User: What chemical problem does a binder face on calcineurin subunit B from Tubulinosematidae?

Advisor: The site mixes leucines, isoleucines and phenylalanines with lysines and polar residues. A binder has to cover the greasy surface without burying charges or hydrogen-bonding groups that lack a partner.

User: The target sequence, possibly a single domain, is MNPTHLAKEIESLVKRGKKLKPKDLYVISSIKENPIAPFLLNRYTEDGNLLLKDLLVDLQNFVKGIDMNYKLSFLFKIYDYNKNGEITNAELFKLLEAITGSKDVRSLQNLVDKVFLKLDEFKHTMNEEEFLKIVNIKNKNLKKFFICDDKFFKL

The starting design, a 63-residue minibinder, is MEEREELERLFRAMLSSPGNTKAFKKSARKLLDFLDRYGDGDDAEDFLAAIPFLVWERLFVKR

In silico complex, binder last:
């Protein structure tokens, strides 16, 4: 099975004989243009070093693994910026801020608070099981009521 | 225009914004502002649940 386009770009950089640092991946357009690239690279950065093998293995599994739960587990790990197994209120706020480009702190915080209050009245973190449950419950609603290209919700 | 219908329109606009992070950001900001004024916790979870698929598509699939 061939790696993803991203994995192919990374492998091309490796073949050029250069030891890769996390910042070196920003030459890849799909990373440079993506607002969550810092979250992706943070997941695979340890003490300033790129965890290249782990990144490539995950990318290969994601291509081979057509299971949506695999995709969502990978995304949970990217959202879990502090790498403590839970998405905090602050981490979700930072993710939504990066994606939306919004400077409206009040509206962003209200959205995040609504999500966490719905999980549990006083819960300020979300574990992987809770994240997968939310996304899997809502997936049918998104496909049915918010007509989407199948490519966005496949694999 | 009823609030529920506008919410669905804004979700569709965000979900149909492929390949361009500026267009996505604009539609996402409009939806976020509407959710703040009129959305409940279910609507907030719908927003959260939509993001993984859009980010995945833009991160790993060039369009």
């Amino acid at each position: 099975m061939n790696p993803t386009h991203l994995a192919k770009e990374i492998e091309s950089l490796v073949k050029r004989g250069k030891k890769l640092k996390p910042k070196d991946l920003y030459v890849i357009s799909s990373i440079k243009e993506n607002p969550i690239a810092p979250f992706l690279l943070n997941r695979y950065t340890e003490d300033g070093n790129l965890l290249l093998k782990d990144l490539l293995v995950d990318l290969q599994n994601f291509v081979k693994g057509i299971d949506m739960n695999y995709k969502l587990s990978f995304l949970f790990k990217i959202y879990d910026y502090n790498k403590n197994g839970e998405i905090t209120n602050a981490e979700l706020f930072k993710l939504l801020e990066a994606i939306t480009g919004s400077k409206d702190v009040r509206s962003l915080q209200n959205l995040v608070d609504k999500v966490f209050l719905k999980l549990d009245e006083f819960k300020h973190t979300m574990n992987e099981e809770e994240f997968l449950k939310i996304v899997n419950i809502k997936n049918k609603n998104l496909k049915k009521f918010f007509i989407c290209d199948d490519k966005f919700f496949k694999l | 225009m009823e609030e529920r219908e506008e919410l669905e329109r804004l979700f569709r606009a965000m979900l149909s914004s492929p390949g361009n992070t500026k267009a996505f950001k604009k539609s996402a900001r409009k939806l976020l502002d509407f959710l703040d004024r009129y959305g409940d916790g279910d609507d907030a979870e719908d927003f959260l649940a939509a993001i993984p698929f859009l980010v995945w598509e833009r991160l790993f699939v060039k369009r």

Advisor: Every structure and shift in binding discussed here is computed, and none is measured. Changes always refer to the binder.

User: Is R29K/L48V/V55Q/W56F predicted to bind more strongly or more weakly than the start?

Advisor: More strongly, so it becomes the current lead. In helix 3, W56 lay against target F62 and K71, whereas F56 sits among target I36, F62, F74 and L75, a hydrophobic pocket that may suit the smaller ring. Q55 adds a backbone hydrogen bond to target N34, V48 covers less than leucine did, and position 29 stays unengaged. No single change can take the credit.

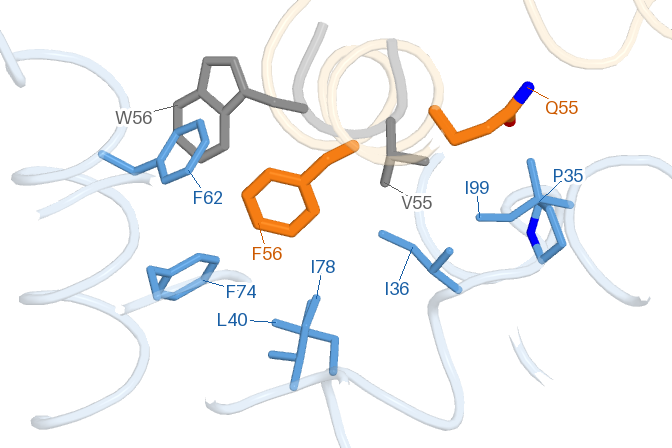
W56F and V55Q near target I36, F62 and F74, with old side chains gray, new ones orange and target residues blue. In every panel, a dashed line is a polar contact in that particular model; the text counts only contacts that most of the models share.

User: Is E45I/F60M a predicted improvement on the current lead?

Advisor: No, roughly equal, so the lead stays. I45 keeps the glutamate's neighbors and adds target V135, while flexible M60 extends from target L59 and F62 to T4 and V63. The wider contact brings no clear benefit.

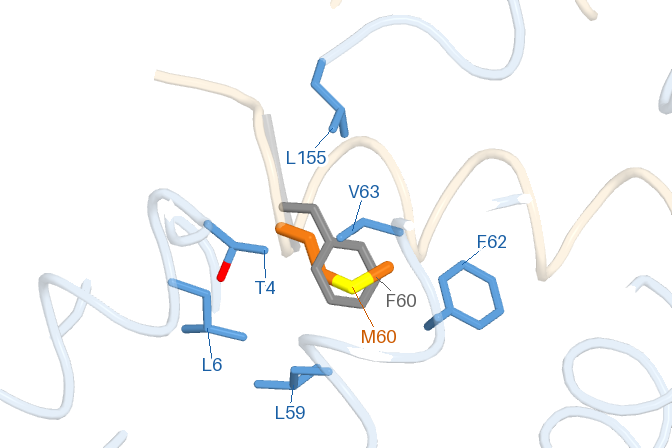
F60M beside target T4, L59, F62 and V63.

User: What happens to predicted binding with F11I/D46N?

Advisor: It likely goes down. In helix 1, I11 still meets target F145. D46 only grazed target N141 and L142, and N46 has no lasting contact. These small differences do not explain the drop well.

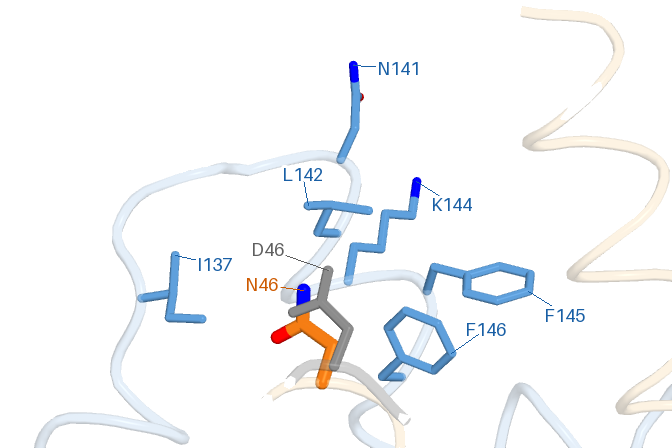
D46N near target N141 and L142.

User: Does F11K/D36E/F56E leave predicted affinity intact?

Advisor: Yes, though it is not adopted. K11 lets go of target F145. In helix 2, E36 gains a salt bridge to target R106 but nears the like-charged D104. E56 gives up much of the hydrophobic pocket and pairs with target K71, so new salt bridges may offset lost packing.

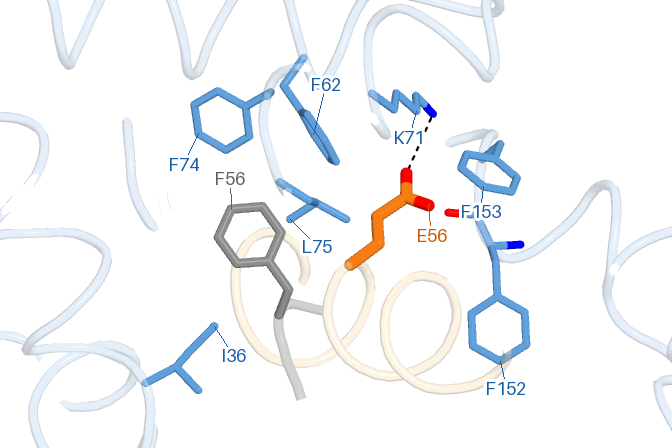
F56E among target F62, K71, F74 and L75.

User: Would N20L/D42S/A50Y help or hurt the modelled interaction?

Advisor: Hurt, badly, and the binder can no longer be placed reliably. Loop residue N20 had hydrogen-bonded to the backbone of target E33, D42 had paired with target K118, and A50 was unengaged. Losing those polar links could matter, as could the bulky tyrosine, but no dependable structure distinguishes them.

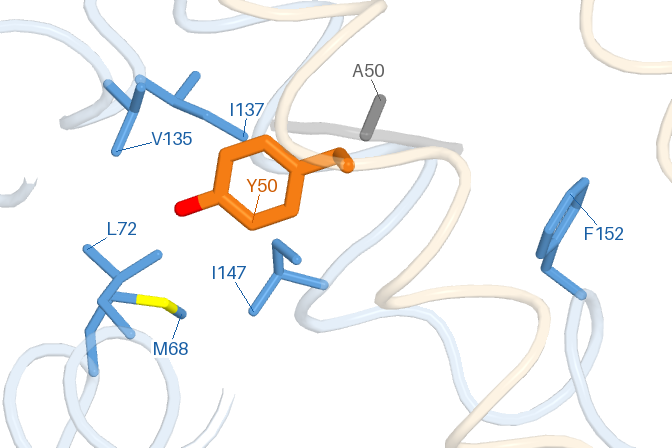
A50Y with target V135, I137 and I147.

User: Is F47I/E57R expected to be stronger or weaker than the current lead?

Advisor: Neither; it is equivalent, and the lead stands. F47 rested on target T100 and L111, while I47 merely brushes target L142. R57 replaces a loosely engaged glutamate and hydrogen-bonds to the backbone of target F152, perhaps compensating.

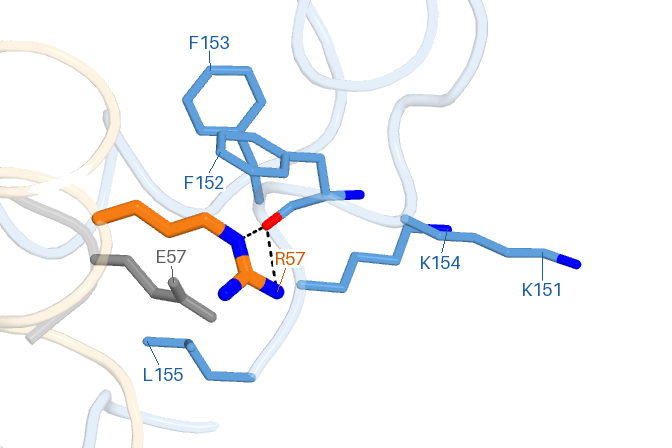
E57R near target F152, K154 and L155.

User: Do the predictions make R12N/A50I an improvement?

Advisor: Yes, and it is the new lead. Neither position, in helices 1 and 3, holds a steady target contact before or after. The binder shifts, bringing its K29 to target T100 and its V48 to target L96. The benefit may be indirect, but local contacts do not explain it.

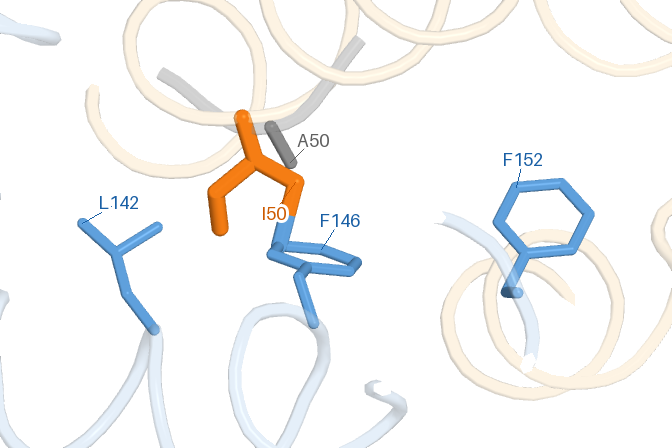
A50I near target L142, F146 and F152.

User: How does computed binding respond to L15H/L59I?

Advisor: It likely falls. H15 keeps the leucine's contact with target F145 but is more polar. Near the end of helix 3, I59 stays by target N34 and gains a backbone hydrogen bond to S30, yet loses target I31 and I36. Branching close to the backbone may shorten its reach.

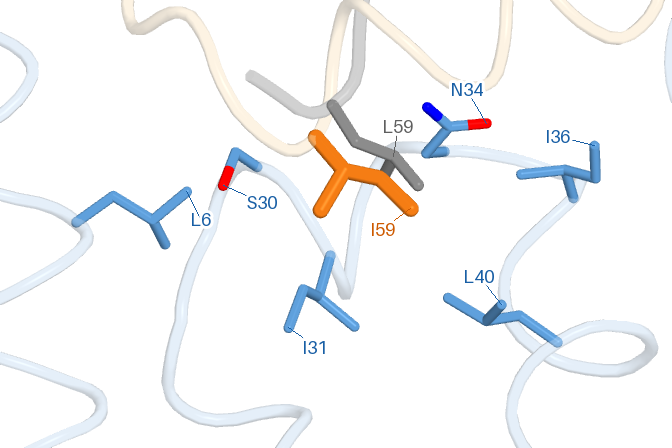
L59I beside target S30, I31, N34 and I36.

User: Is predicted affinity preserved in K25F/F60Y?

Advisor: No, it drops sharply. In helix 2, F25 keeps target P35 and T100 but loses the lysine's contacts with I99 and G101. Y60 keeps target L59, F62 and V63, exchanging T4 and L6 for P3. Its hydroxyl may suit this greasy patch poorly, though either ring could be responsible.

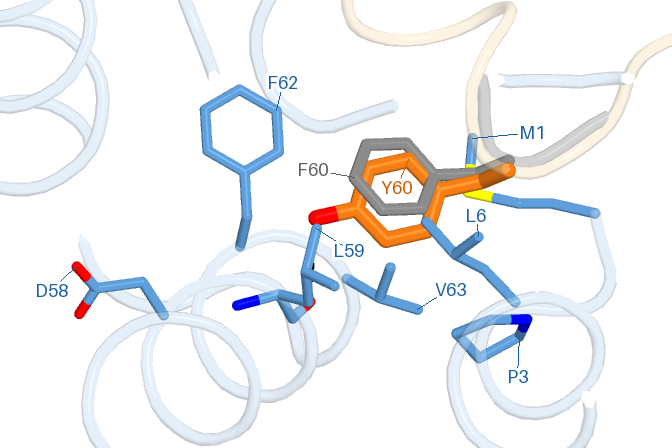
F60Y among target P3, L6, F62 and V63.

User: Should L15I/E45R/F53V be expected to help or hurt?

Advisor: Hurt. I15 still touches target F145. R45 gains hydrogen bonds to the target backbone, but forfeits a salt bridge to target K138 and puts positive charge beside K118. V53 retains only target L75, where the ring also reached F62, K71 and I147. Repulsion and lost packing are both plausible causes.

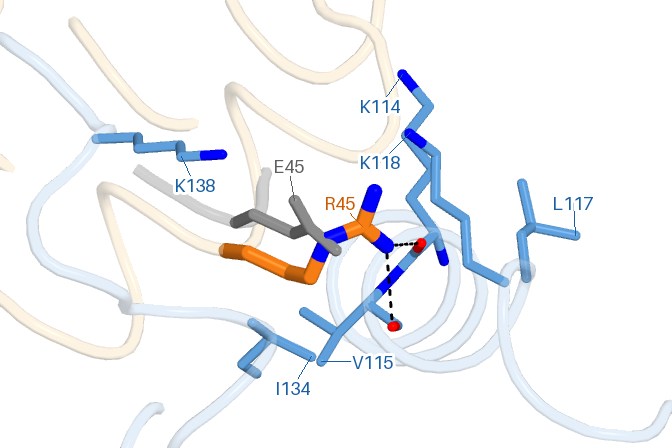
E45R near target K114, K118 and K138.

User: Does K29I/L32T/L35F model as a stronger or weaker binder?

Advisor: A much weaker one. All lie in helix 2. I29 and T32 both lose target T100, and the small, polar threonine also loses target L111. F35 reaches that leucine but drops a backbone hydrogen bond to target K114. Together they appear to loosen this helix's fit.

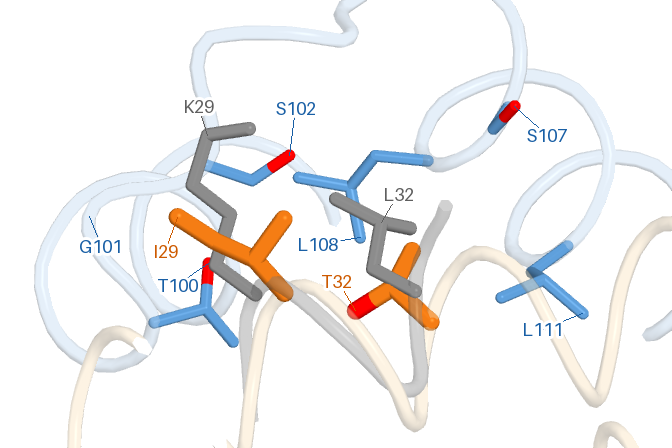
L32T and K29I near target T100, S102 and L111.

User: Is L15V/G41I predicted to improve on the current lead?

Advisor: No, it is a step backward. V15 still meets target F145, and I41 leans on target K114 and K118, which glycine scarcely reached. Elsewhere, binder V48 loses target L96 and binder F56 loses target I78, so the added bulk may unsettle helix 3.

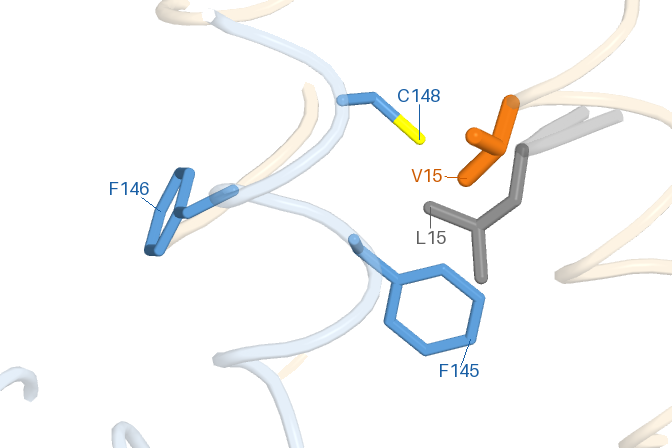
L15V beside target F145, F146 and C148.

User: Where does predicted binding go with D36W/G39D?

Advisor: Far down, and the binder shifts. D36 had a salt bridge to target R106 and hydrogen bonds to S107 and N110, and tryptophan keeps none of these bonds. In the following loop, D39 loses glycine's backbone hydrogen bond to target K114. This edge seems to reward precise polar pairing over bulk.

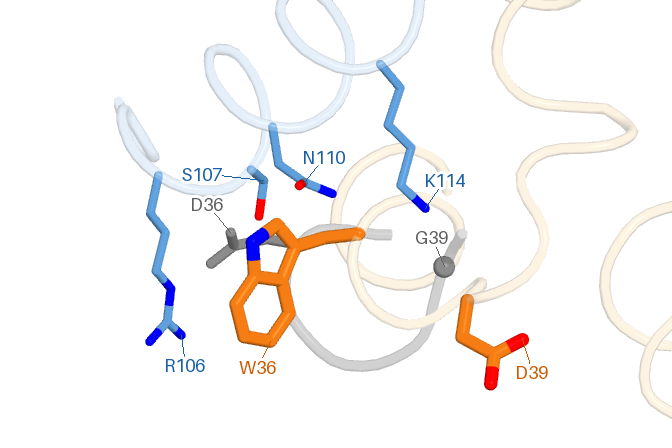
D36W and G39D near target R106, S107, N110 and K114.

User: Does K25P/P52L/F53Y leave computed affinity intact?

Advisor: It actually increases, giving a new lead. P25 only skims target I99 and T100. L52 keeps target Y79 and L95, trades I99 for F131, and adds a backbone hydrogen bond to Y79. Y53 keeps target L75 and turns toward F146, leaving F62, K71 and I147. Removing a mid-helix proline may steady helix 3, though that change is not tested alone.

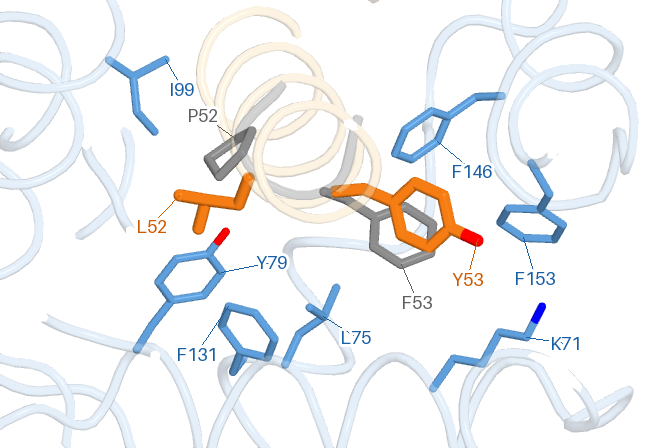
F53Y and P52L among target L75, Y79, F131 and F146.

User: Would A44V/I50Y/L52I/R63Q help or hurt, by prediction?

Advisor: Hurt. V44 and I52 keep their predecessors' contacts, although both branch near the backbone, which helices tend to dislike. Y50 exchanges target I137 and F146 for L142, and terminal Q63 loses a salt bridge to target E33. Any of these could contribute.

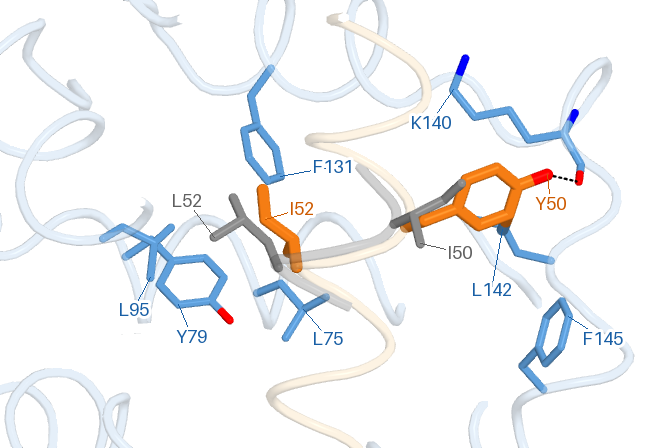
L52I and I50Y with target Y79, L95, F131 and L142.

User: Is A44I/V61A predicted to be stronger or weaker?

Advisor: Weaker. I44 touches target L111 and K114 just as alanine did, while position 61 in the tail remains peripheral. Binder L35 loses its backbone hydrogen bond to target K114, hinting that a larger residue at 44 crowds this spot.

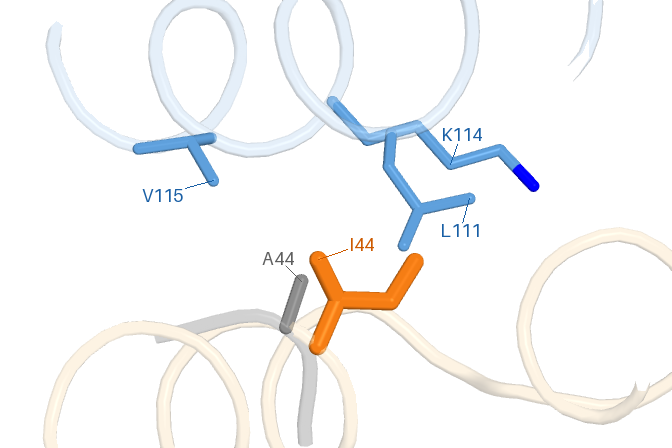
A44I beside target L111, K114 and V115.

User: Is P18L/E57A/L59F an expected improvement?

Advisor: Yes, and it takes over as the current lead. Loop position 18 still just grazes target F152, and A57 largely withdraws from target F153. F59 keeps the leucine's contacts, including target I31 and L40, and adds I36 and A37. Fuller occupation of that hydrophobic patch is a reasonable but unisolated explanation.

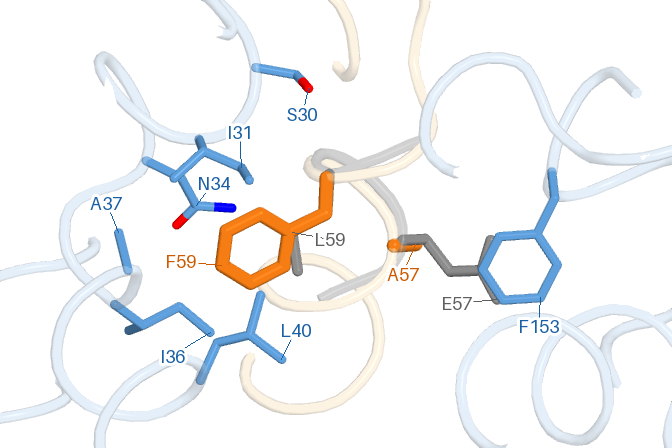
L59F and E57A with target I31, I36, L40 and F153.

User: What does E45V/D46N/V61A do to predicted binding?

Advisor: It likely stays put, and so does the lead. V45 trades a salt bridge to target K138 for contact with V135. N46 loses hydrogen bonds to the backbone of target K138 and N139 and settles by L142, while A61 remains peripheral. Nonpolar contact may make up for the lost bonds.

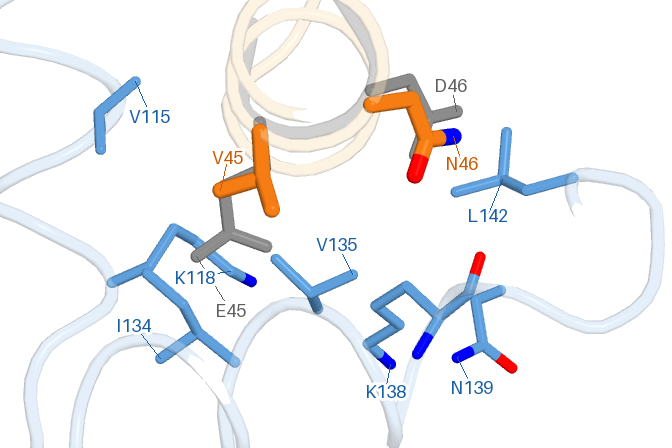
E45V and D46N near target V135, K138 and L142.

User: Does K29N/D36Q/Q55Y keep predicted affinity intact?

Advisor: No, it drops. N29 gains hydrogen bonds to target T100 and S102, but Q36 loses those to target S107, N110 and K114. Y55 keeps the glutamine's nonpolar contacts while losing its hydrogen bonds to target N34. The polar losses probably outweigh the gain.

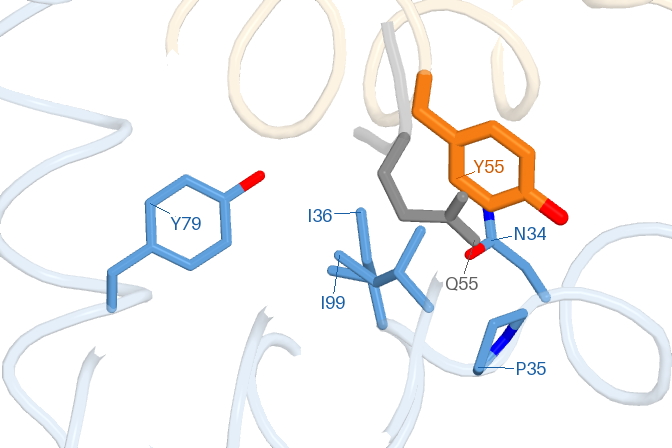
Q55Y near target N34, P35, I36 and I99.

User: Which design comes out best, and what does this target want?

Advisor: The lead that combines R29K/L48V/V55Q/W56F, R12N/A50I, K25P/P52L/F53Y and P18L/E57A/L59F is predicted to bind far better than the start, with a confidently modelled interface.

Its sequence is MEEREELERLFNAMLSSLGNTKAFPKSAKKLLDFLDRYGDGDDAEDFVAIILYLQFARFFVKR

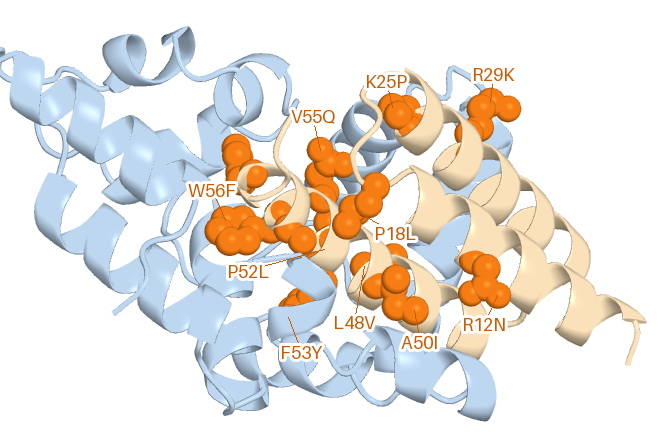
The final complex, with the target pale blue, the binder pale orange and side chains that differ from the start as orange spheres.

The predictions favor a hydrophobic face on binder helix 3: valine at 48, isoleucine at 50, leucine at 52 against target Y79, L95 and F131, and aromatic rings at 53, 56, 59 and 60 around target I36, L40, F62 and L75. Binder L15 and L32 extend that surface. There is some latitude, since variants with E56 or M60 hold level.

At the edges, they favor hydrogen-bonding or acidic side chains on the binder: Q55 for target N34, D36 for target S107 and N110, D42 for target K118, and R63 as a positive partner for target E33. Position 45 accepts glutamate or a branched hydrophobic residue.

They disfavor variants with bulk at binder positions 39, 41 or 44, arginine at 45 among the target's lysines, smaller residues at 32 or 53, or tryptophan or glutamine at 36. Because every change comes with others, these preferences are inferences from combinations.